The target is the cAMP-binding domain of CRP or a regulatory subunit of cAMP-dependent protein kinases, from Bacillota.

Target sequence: MLLKNKFLQLPHQIEKLQRGQVIYHQGSKIDKVGFILEGVLKCANYTNSGDEVNPHYFYEGDIFPEYLLLAGESEYIYTLVAEKRSTVILVDFQWFKNVIFSDIEWCQILIGCLAKRGLMAEKWKLCNCYGDLRTKIAYMLLEIYGVSDEDWTELKDNQRIISSKLEVSRTAYNQEMCKLEKENVIERNKSKIKIVNRAKLEAYL
Starting binder, a 72-residue minibinder: MMSEEEAKRYLRQQVAQAPDEEEAIEVGMRILRQHATLGNLESLLEEFDKAAVARGFDVDDAVDEATDELLQ

Co-folded model of the target and the binder:
């Protein structure tokens, strides 16, 4: 990918992260920009009682924390945790900053990343405006993941991440997916999903 | 028959003692198949994942498979 190659052309280090490893604590100074070669990172916020709230994710191929830096933040506003075993490229912020404003290709890539992030945040917000889990799942499959009724679609998120984004338990999510399968609305094969009856799925919306 | 708290403690102990990730998955899945009910499944899955994370293990795929299997 162009973004990966651009990171590798800068002075960098590569870090391997175990699942659950905290990379940066909330309040830490932002002194590096990262690119995810492999894995998933979570932006975690916690209540005083230790309950996790409003998590956000960075995926393989994503840059982080570009939007904090571009918004003028100097410190992490969340705790950054490896949600899965991960490998990241880290580049010093001062070197990164010098490059992005002198290279139109970098600017174009960053604008694209920000636009995609904003659109996805808006879609998930709309998804969670629906009051009923089946309707949320219908919207998610059709409008967020774009699941096909002609071929299998690989979902990048596992059941834990999806249920967290839908604000339900993993078991509640799985039970509803099983019902849709038994009703011949969808088919599943591990992480792949295919729509069997698109008209019925759309009718829940 | 184990209570929910007994099963959670057993899961925690067995995952903590597993020599590697593969063994942790095997023992965790066995405990889930033997002791999970509709009423305690979510709690047991959370305990399994939490114990695995403490060891640096990733059991998400196994947990998804167990959820699919046990809720069928």
């Amino acid at each position: 990918m162009l973004l990966k190659n651009k990171f590798l052309q800068l002075p960098h280090q590569i870090e391997k992260l175990q699942r659950g490893q905290v990379i940066y604590h909330q309040g830490s100074k932002i002194d590096k920009v990262g690119f995810i070669l492999e894995g998933v990172l979570k932006c975690a916020n916690y209540t005083n009682s230790g309950d996790e709230v409003n998590p956000h994710y960075f995926y393989e191929g994503d840059i982080f924390p570009e939007y904090l830096l571009l918004a003028g933040e100097s410190e992490y506003i969340y705790t950054l945790v490896a949600e899965k075993r991960s490998t990241v490229i880290l580049v010093d912020f001062q070197w990164f900053k010098n490059v992005i404003f002198s290279d139109i290709e970098w600017c174009q890539i960053l604008i694209g990343c920000l636009a995609k992030r904003g659109l996805m945040a808006e879609k998930w917000k709309l998804c969670n405006c629906y009051g009923d889990l089946r309707t949320k799942i219908a919207y998610m499959l059709l409008e967020i993941y774009g699941v096909s009724d002609e071929d299998w679609t690989e979902l990048k998120d596992n059941q834990r991440i999806i249920s967290s984004k839908l604000e339900v338990s993993r078991t509640a999510y799985n039970q509803e997916m099983c019902k849709l399968e038994k009703e011949n609305v969808i088919e599943r094969n591990k992480s792949k999903i295919k729509i069997v009856n698109r008209a019925k799925l759309e009718a829940y919306l | 028959m184990m209570s929910e708290e007994e099963a959670k403690r057993y899961l925690r102990q067995q995952v903590a003692q597993a020599p590697d990730e593969e063994e942790a998955i095997e023992v965790g899945m066995r405990i889930l198949r033997q002791h999970a009910t509709l009423g305690n499944l979510e709690s047991l899955l959370e305990e399994f994942d939490k114990a695995a994370v403490a060891r640096g293990f990733d059991v998400d795929d196994a947990v998804d498979e167990a959820t699919d299997e046990l809720l069928q």

Everything here, structures and outcomes alike, comes from computation; no binding has been measured, so whether any of these designs really binds is unknown.

The starting design serves as the first running best. In its helix 3, Asp49 forms a salt bridge with the target's Arg19. What happens with D49S, which puts a small, neutral side chain there? The substitution is predicted to be damaging, and the running best stays as it is. The model no longer places Ser49 reliably, so its contacts can't be read. Serine has no charge to offer Arg19, which probably accounts for the loss.

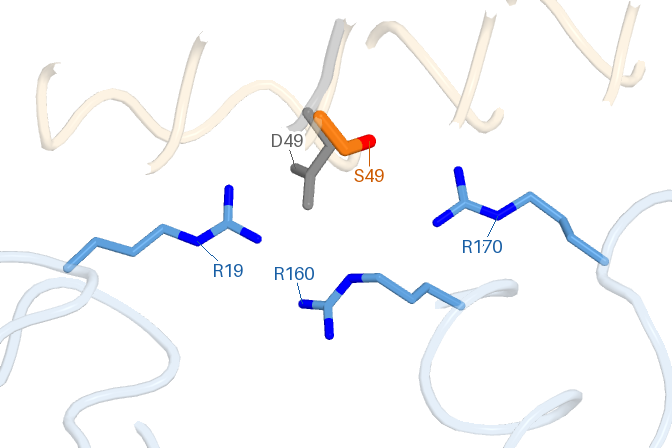
Binder substitution D49S with target residues Arg19, Arg160 and Arg170; the old side chain is gray, the new one orange and the target blue. Dashes in these pictures mark polar contacts in a single prediction; the text goes by what most predictions agree on, which may be fewer bonds.

Leu38 lies in a binder loop and has no steady contact with the target. Does L38I change anything? Predicted affinity stays about the same, and the substitution is not carried forward. Ile38 just grazes the target's Gln175. Swapping one greasy side chain for another of equal size, at the edge of the interface, would be expected to matter little.

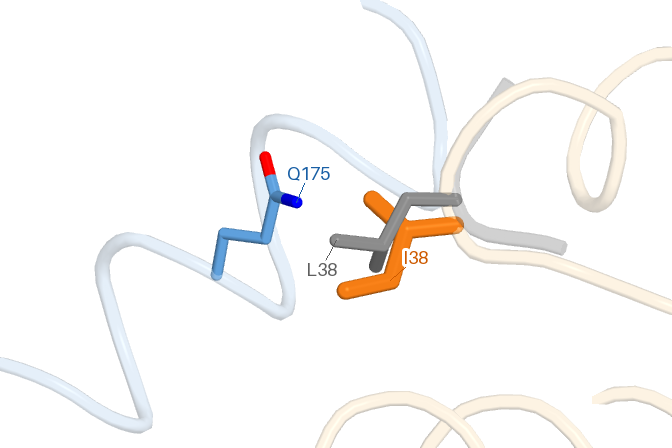
Binder substitution L38I beside target residue Gln175.

What if three positions change at once, as in D49I/V53A/D60L? In the running best, Asp49 pairs with the target's Arg19 and Val53 rests on that same arginine. Asp60, in helix 4, forms salt bridges with Arg19, Arg160 and Arg170 and hydrogen-bonds to Asn158. This candidate is far inferior by the score and is dropped. None of the three new side chains gets a trustworthy position. Losing two negative charges among the target's arginines likely contributes, but the trio can't be divided into separate effects.

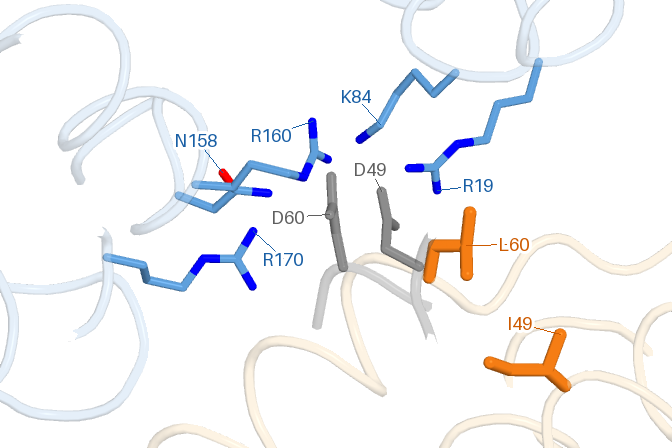
Binder substitutions D49I and D60L with target residues Arg19, Lys84, Asn158, Arg160 and Arg170.

And E42D/L45V/G56S? Glu42 hydrogen-bonds to the target's Ser169 and Thr171, Leu45 lightly touches Thr171, and Gly56, in a loop, brushes Gln18, Arg19 and Arg85. Together, these substitutions are predicted to be advantageous, and all three are carried forward. Asp42 keeps both hydrogen bonds and adds one to the backbone of Thr171; Val45 lies against Arg170; Ser56 reaches Gln18 and the backbone of Arg19. The binder's Glu21 loses its salt bridge with Arg85. The new polar contacts may help, though nothing here shows which substitution matters.

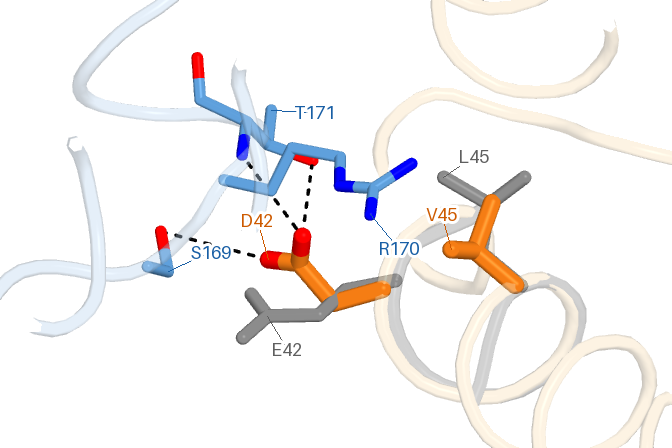
Binder substitutions E42D and L45V with target residues Ser169, Arg170 and Thr171.

Asp60 now forms salt bridges with the target's Arg19, Lys84, Arg160 and Arg170, plus a hydrogen bond to Asn158. Can the binder do without this side chain, as D60G asks? Predicted affinity decreases, and the running best stands. Gly60 merely skims Asn158. With no side chain, glycine can't replace the lost charge, the likeliest reason for the drop.

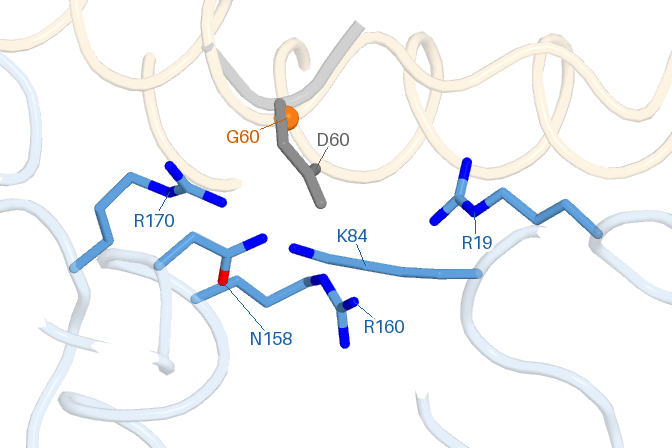
Binder substitution D60G with target residues Arg19, Lys84, Asn158, Arg160 and Arg170.

How does L41Q/F57Y/L71V fare? Leu41 lightly meets the target's Thr171, Phe57 hydrogen-bonds to Arg19 through its own backbone, and Leu71 lies against Thr171, Asn174 and Gln175. As a set, the substitutions are predicted to be tolerated, with no real change, and the running best is kept. Gln41 gains a hydrogen bond to Thr171, Tyr57 keeps the backbone bond, and Val71 trades Thr171 for Cys178. Other contacts disappear, including Val45 against Arg170, so gains and losses may roughly cancel.

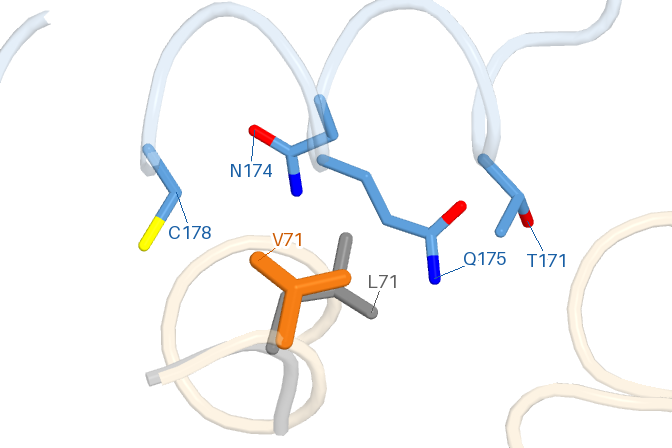
Binder substitution L71V with target residues Thr171, Asn174, Gln175 and Cys178.

The binder's Asp58 sits in a loop, resting on the target's Arg19 and forming a salt bridge with Lys84. What does D58K, a reversal of charge, do? It is expected to hurt badly, and it is rejected. No dependable placement emerges for Lys58. A positive side chain facing Arg19 and Lys84 should be repelled where the aspartate was attracted.

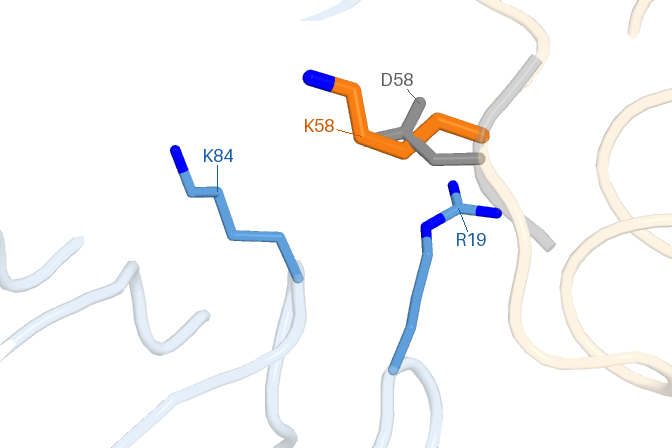
Binder substitution D58K with target residues Arg19 and Lys84.

Is a greasy side chain essential at position 71, or will L71N do? Leu71 touches the target's Thr171, Asn174 and Gln175. By the score the two are about level, and leucine stays. Asn71 hydrogen-bonds to Asn174 and still rests on Gln175, but leaves Thr171. The polar contact perhaps makes up for the lost greasy surface.

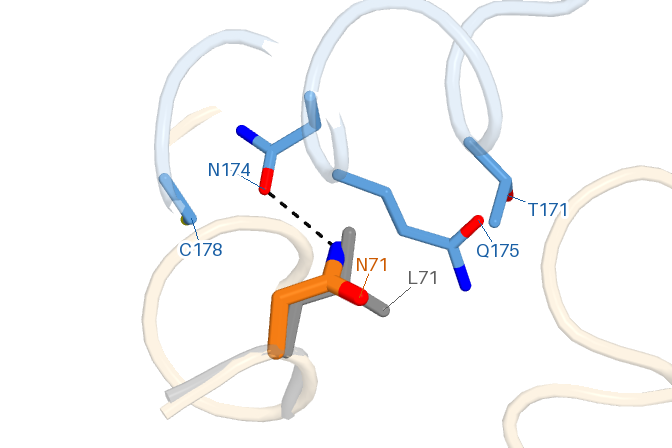
Binder substitution L71N with target residues Thr171, Asn174, Gln175 and Cys178.

What about the gentler L71I at the same place, against the same three target residues? Again the prediction hardly moves, and the running best is unchanged. Ile71 keeps all three contacts and adds Cys178. Isoleucine matches leucine in size and greasiness, which fits so small an effect.

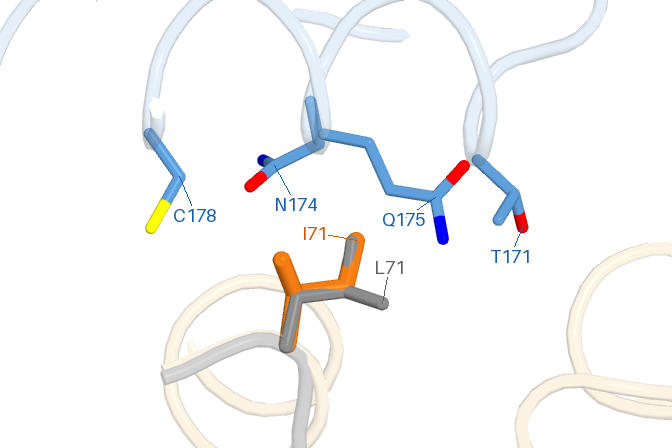
Binder substitution L71I with target residues Thr171, Asn174, Gln175 and Cys178.

Val53, in helix 3, makes only light contact with the target's Arg19 and Gly20. Does V53S matter, then? It does: the candidate is inferior by the score and goes no further. Ser53 touches the same two residues just as lightly, while the binder's Asp60 loses its salt bridge with Arg19. Serine is smaller and more polar than valine, but the direct contacts don't explain the result.

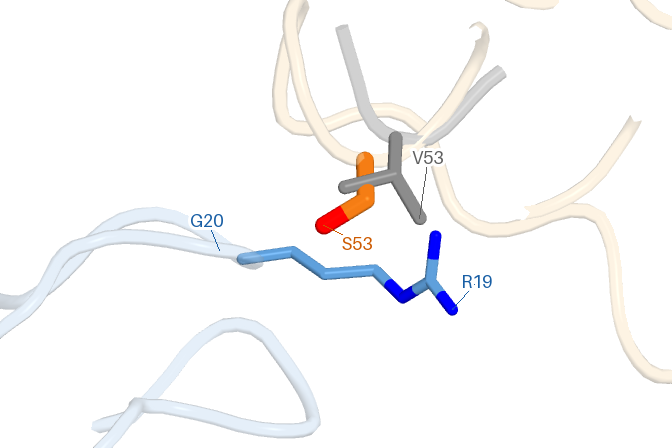
Binder substitution V53S with target residues Arg19 and Gly20.

Val45 lies against the target's Arg170. What if V45L restores the leucine of the starting design? Predicted affinity increases, and the substitution is carried forward. Oddly, Leu45 touches Arg170 less than valine did. Elsewhere, Asp42 gains a hydrogen bond to the backbone of Arg170 and Thr67 one to Gln159, while Asp68 loses its bonds to Gln159 and Asn174. This mixed picture gives no clear reason for the gain.

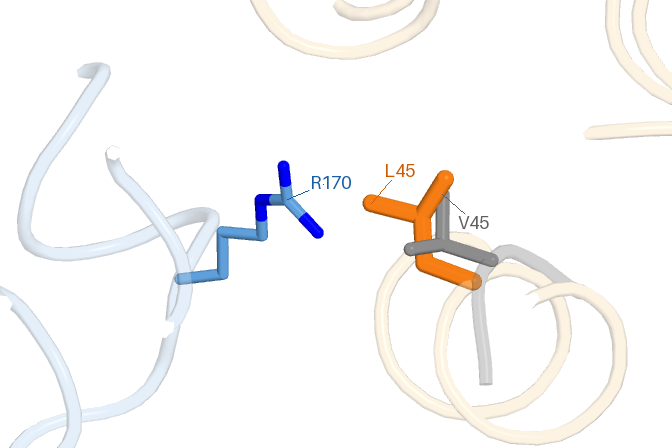
Binder substitution V45L with target residue Arg170.

Asp58 still rests on the target's Arg19 and pairs with Lys84. If D58N keeps the size but removes the charge, is that enough? No: the substitution is predicted to be damaging and is set aside. Asn58 still lies on Arg19, but the salt bridge with Lys84 is gone, as is the one from Asp60 to that lysine. Since the size barely changes, the lost charge is the probable cause.

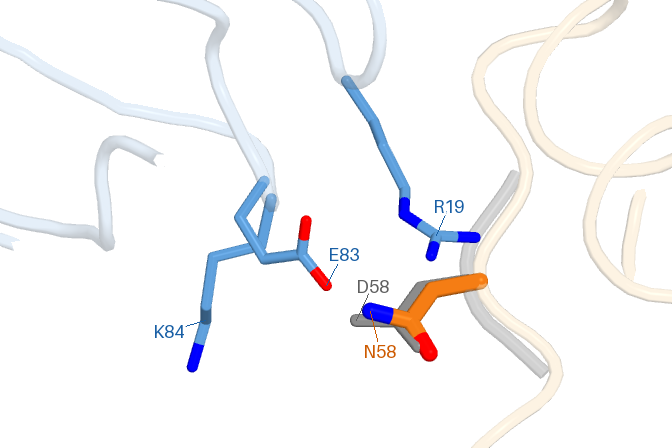
Binder substitution D58N with target residues Arg19, Glu83 and Lys84.

How does L41V/D49N/V59W do? Leu41 rests on the target's Thr171, Asp49 forms salt bridges with Arg19 and Arg160, and Val59 skims Arg19. The candidate is far inferior by the score, and the running best holds. All three new side chains lack a reliable position. Asn49 gives up a charge and Trp59 is far bulkier than valine; either could contribute, but the shares are unknown.

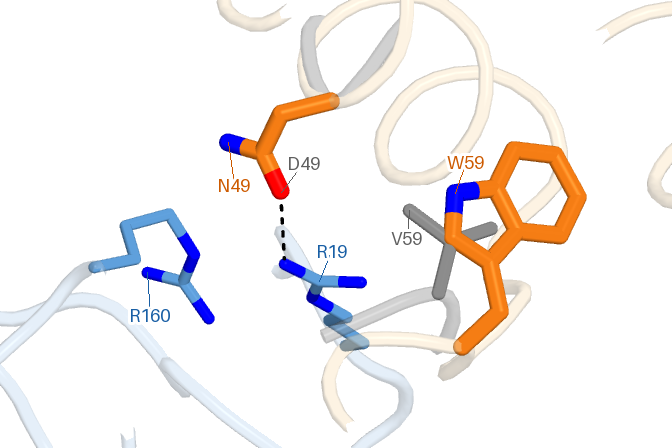
Binder substitutions D49N and V59W with target residues Arg19 and Arg160.

Asp60 pairs with the target's Arg19, Lys84 and Arg160 and bonds to Asn158, yet it also sits near the like-charged Glu83. Would the neutral D60Q be a better compromise? Predicted affinity decreases, so aspartate remains. Gln60 rests on Asn158 and Arg160 and hydrogen-bonds to Arg170, but its salt bridges are gone. Easing the repulsion from Glu83 apparently doesn't repay the lost attraction.

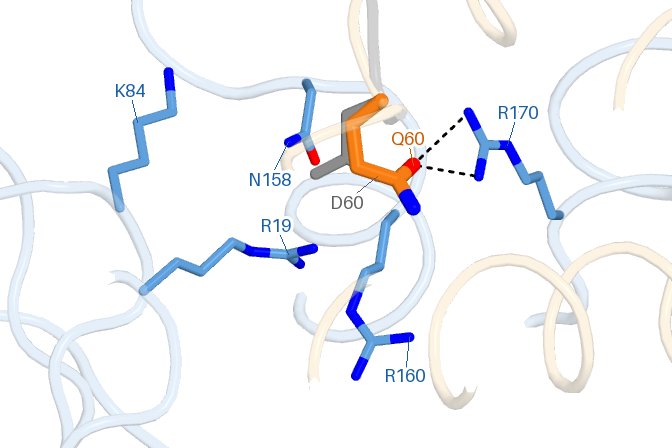
Binder substitution D60Q with target residues Arg19, Lys84, Asn158, Arg160 and Arg170.

Thr67, in helix 4, hydrogen-bonds to the target's Gln159 and lies against Gln159 and Asn174. What does T67L do in its place? It is expected to help by a large margin, and it becomes part of the running best. Leu67 leaves Gln159 and settles against Arg170 and Asn174, while Asp60 and Asp68 gain contacts nearby. A larger, greasier side chain probably covers more of the target here than threonine can.

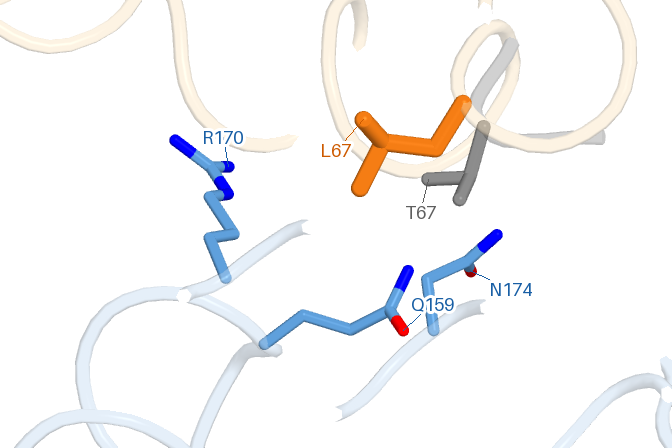
Binder substitution T67L with target residues Gln159, Arg170 and Asn174.

This last candidate is the overall best, predicted to be far superior to the starting design, from which it differs by E42D/G56S/T67L.

Final binder: MMSEEEAKRYLRQQVAQAPDEEEAIEVGMRILRQHATLGNLDSLLEEFDKAAVARSFDVDDAVDEALDELLQ

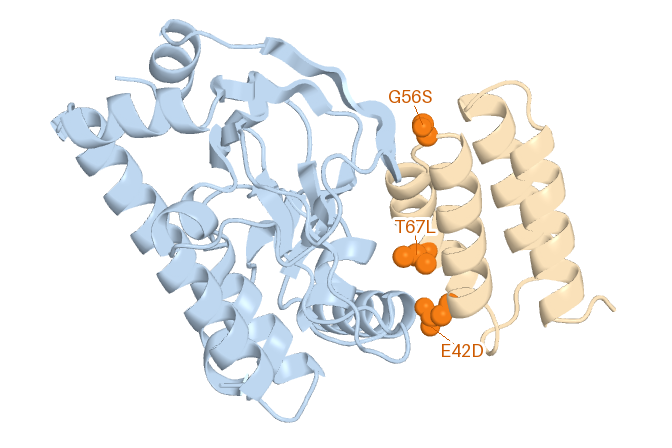
The whole final complex, with the target pale blue, the binder pale orange and the side chains that differ from the start as orange spheres.

What does this target want from a binder? Above all, the predictions favor negative charge facing its Arg19, Lys84, Arg160 and Arg170. Aspartate suits positions 49, 58 and 60: every replacement tried there scores worse, alone or in a group, and the reversed charge at 58 does so by a wide margin. Position 67 favors leucine, a greasy side chain against Arg170 and Asn174. Leucine is also preferred over valine at 45, and valine over serine at 53, though the contacts explain neither well. Position 71 is forgiving: leucine, isoleucine and asparagine score alike. Asp42 and Ser56 arrive together in an improved design, so their separate worth remains open, as does the best choice at 41, which is changed only in groups. The things to avoid are neutral or positive side chains where aspartate meets the target's basic residues.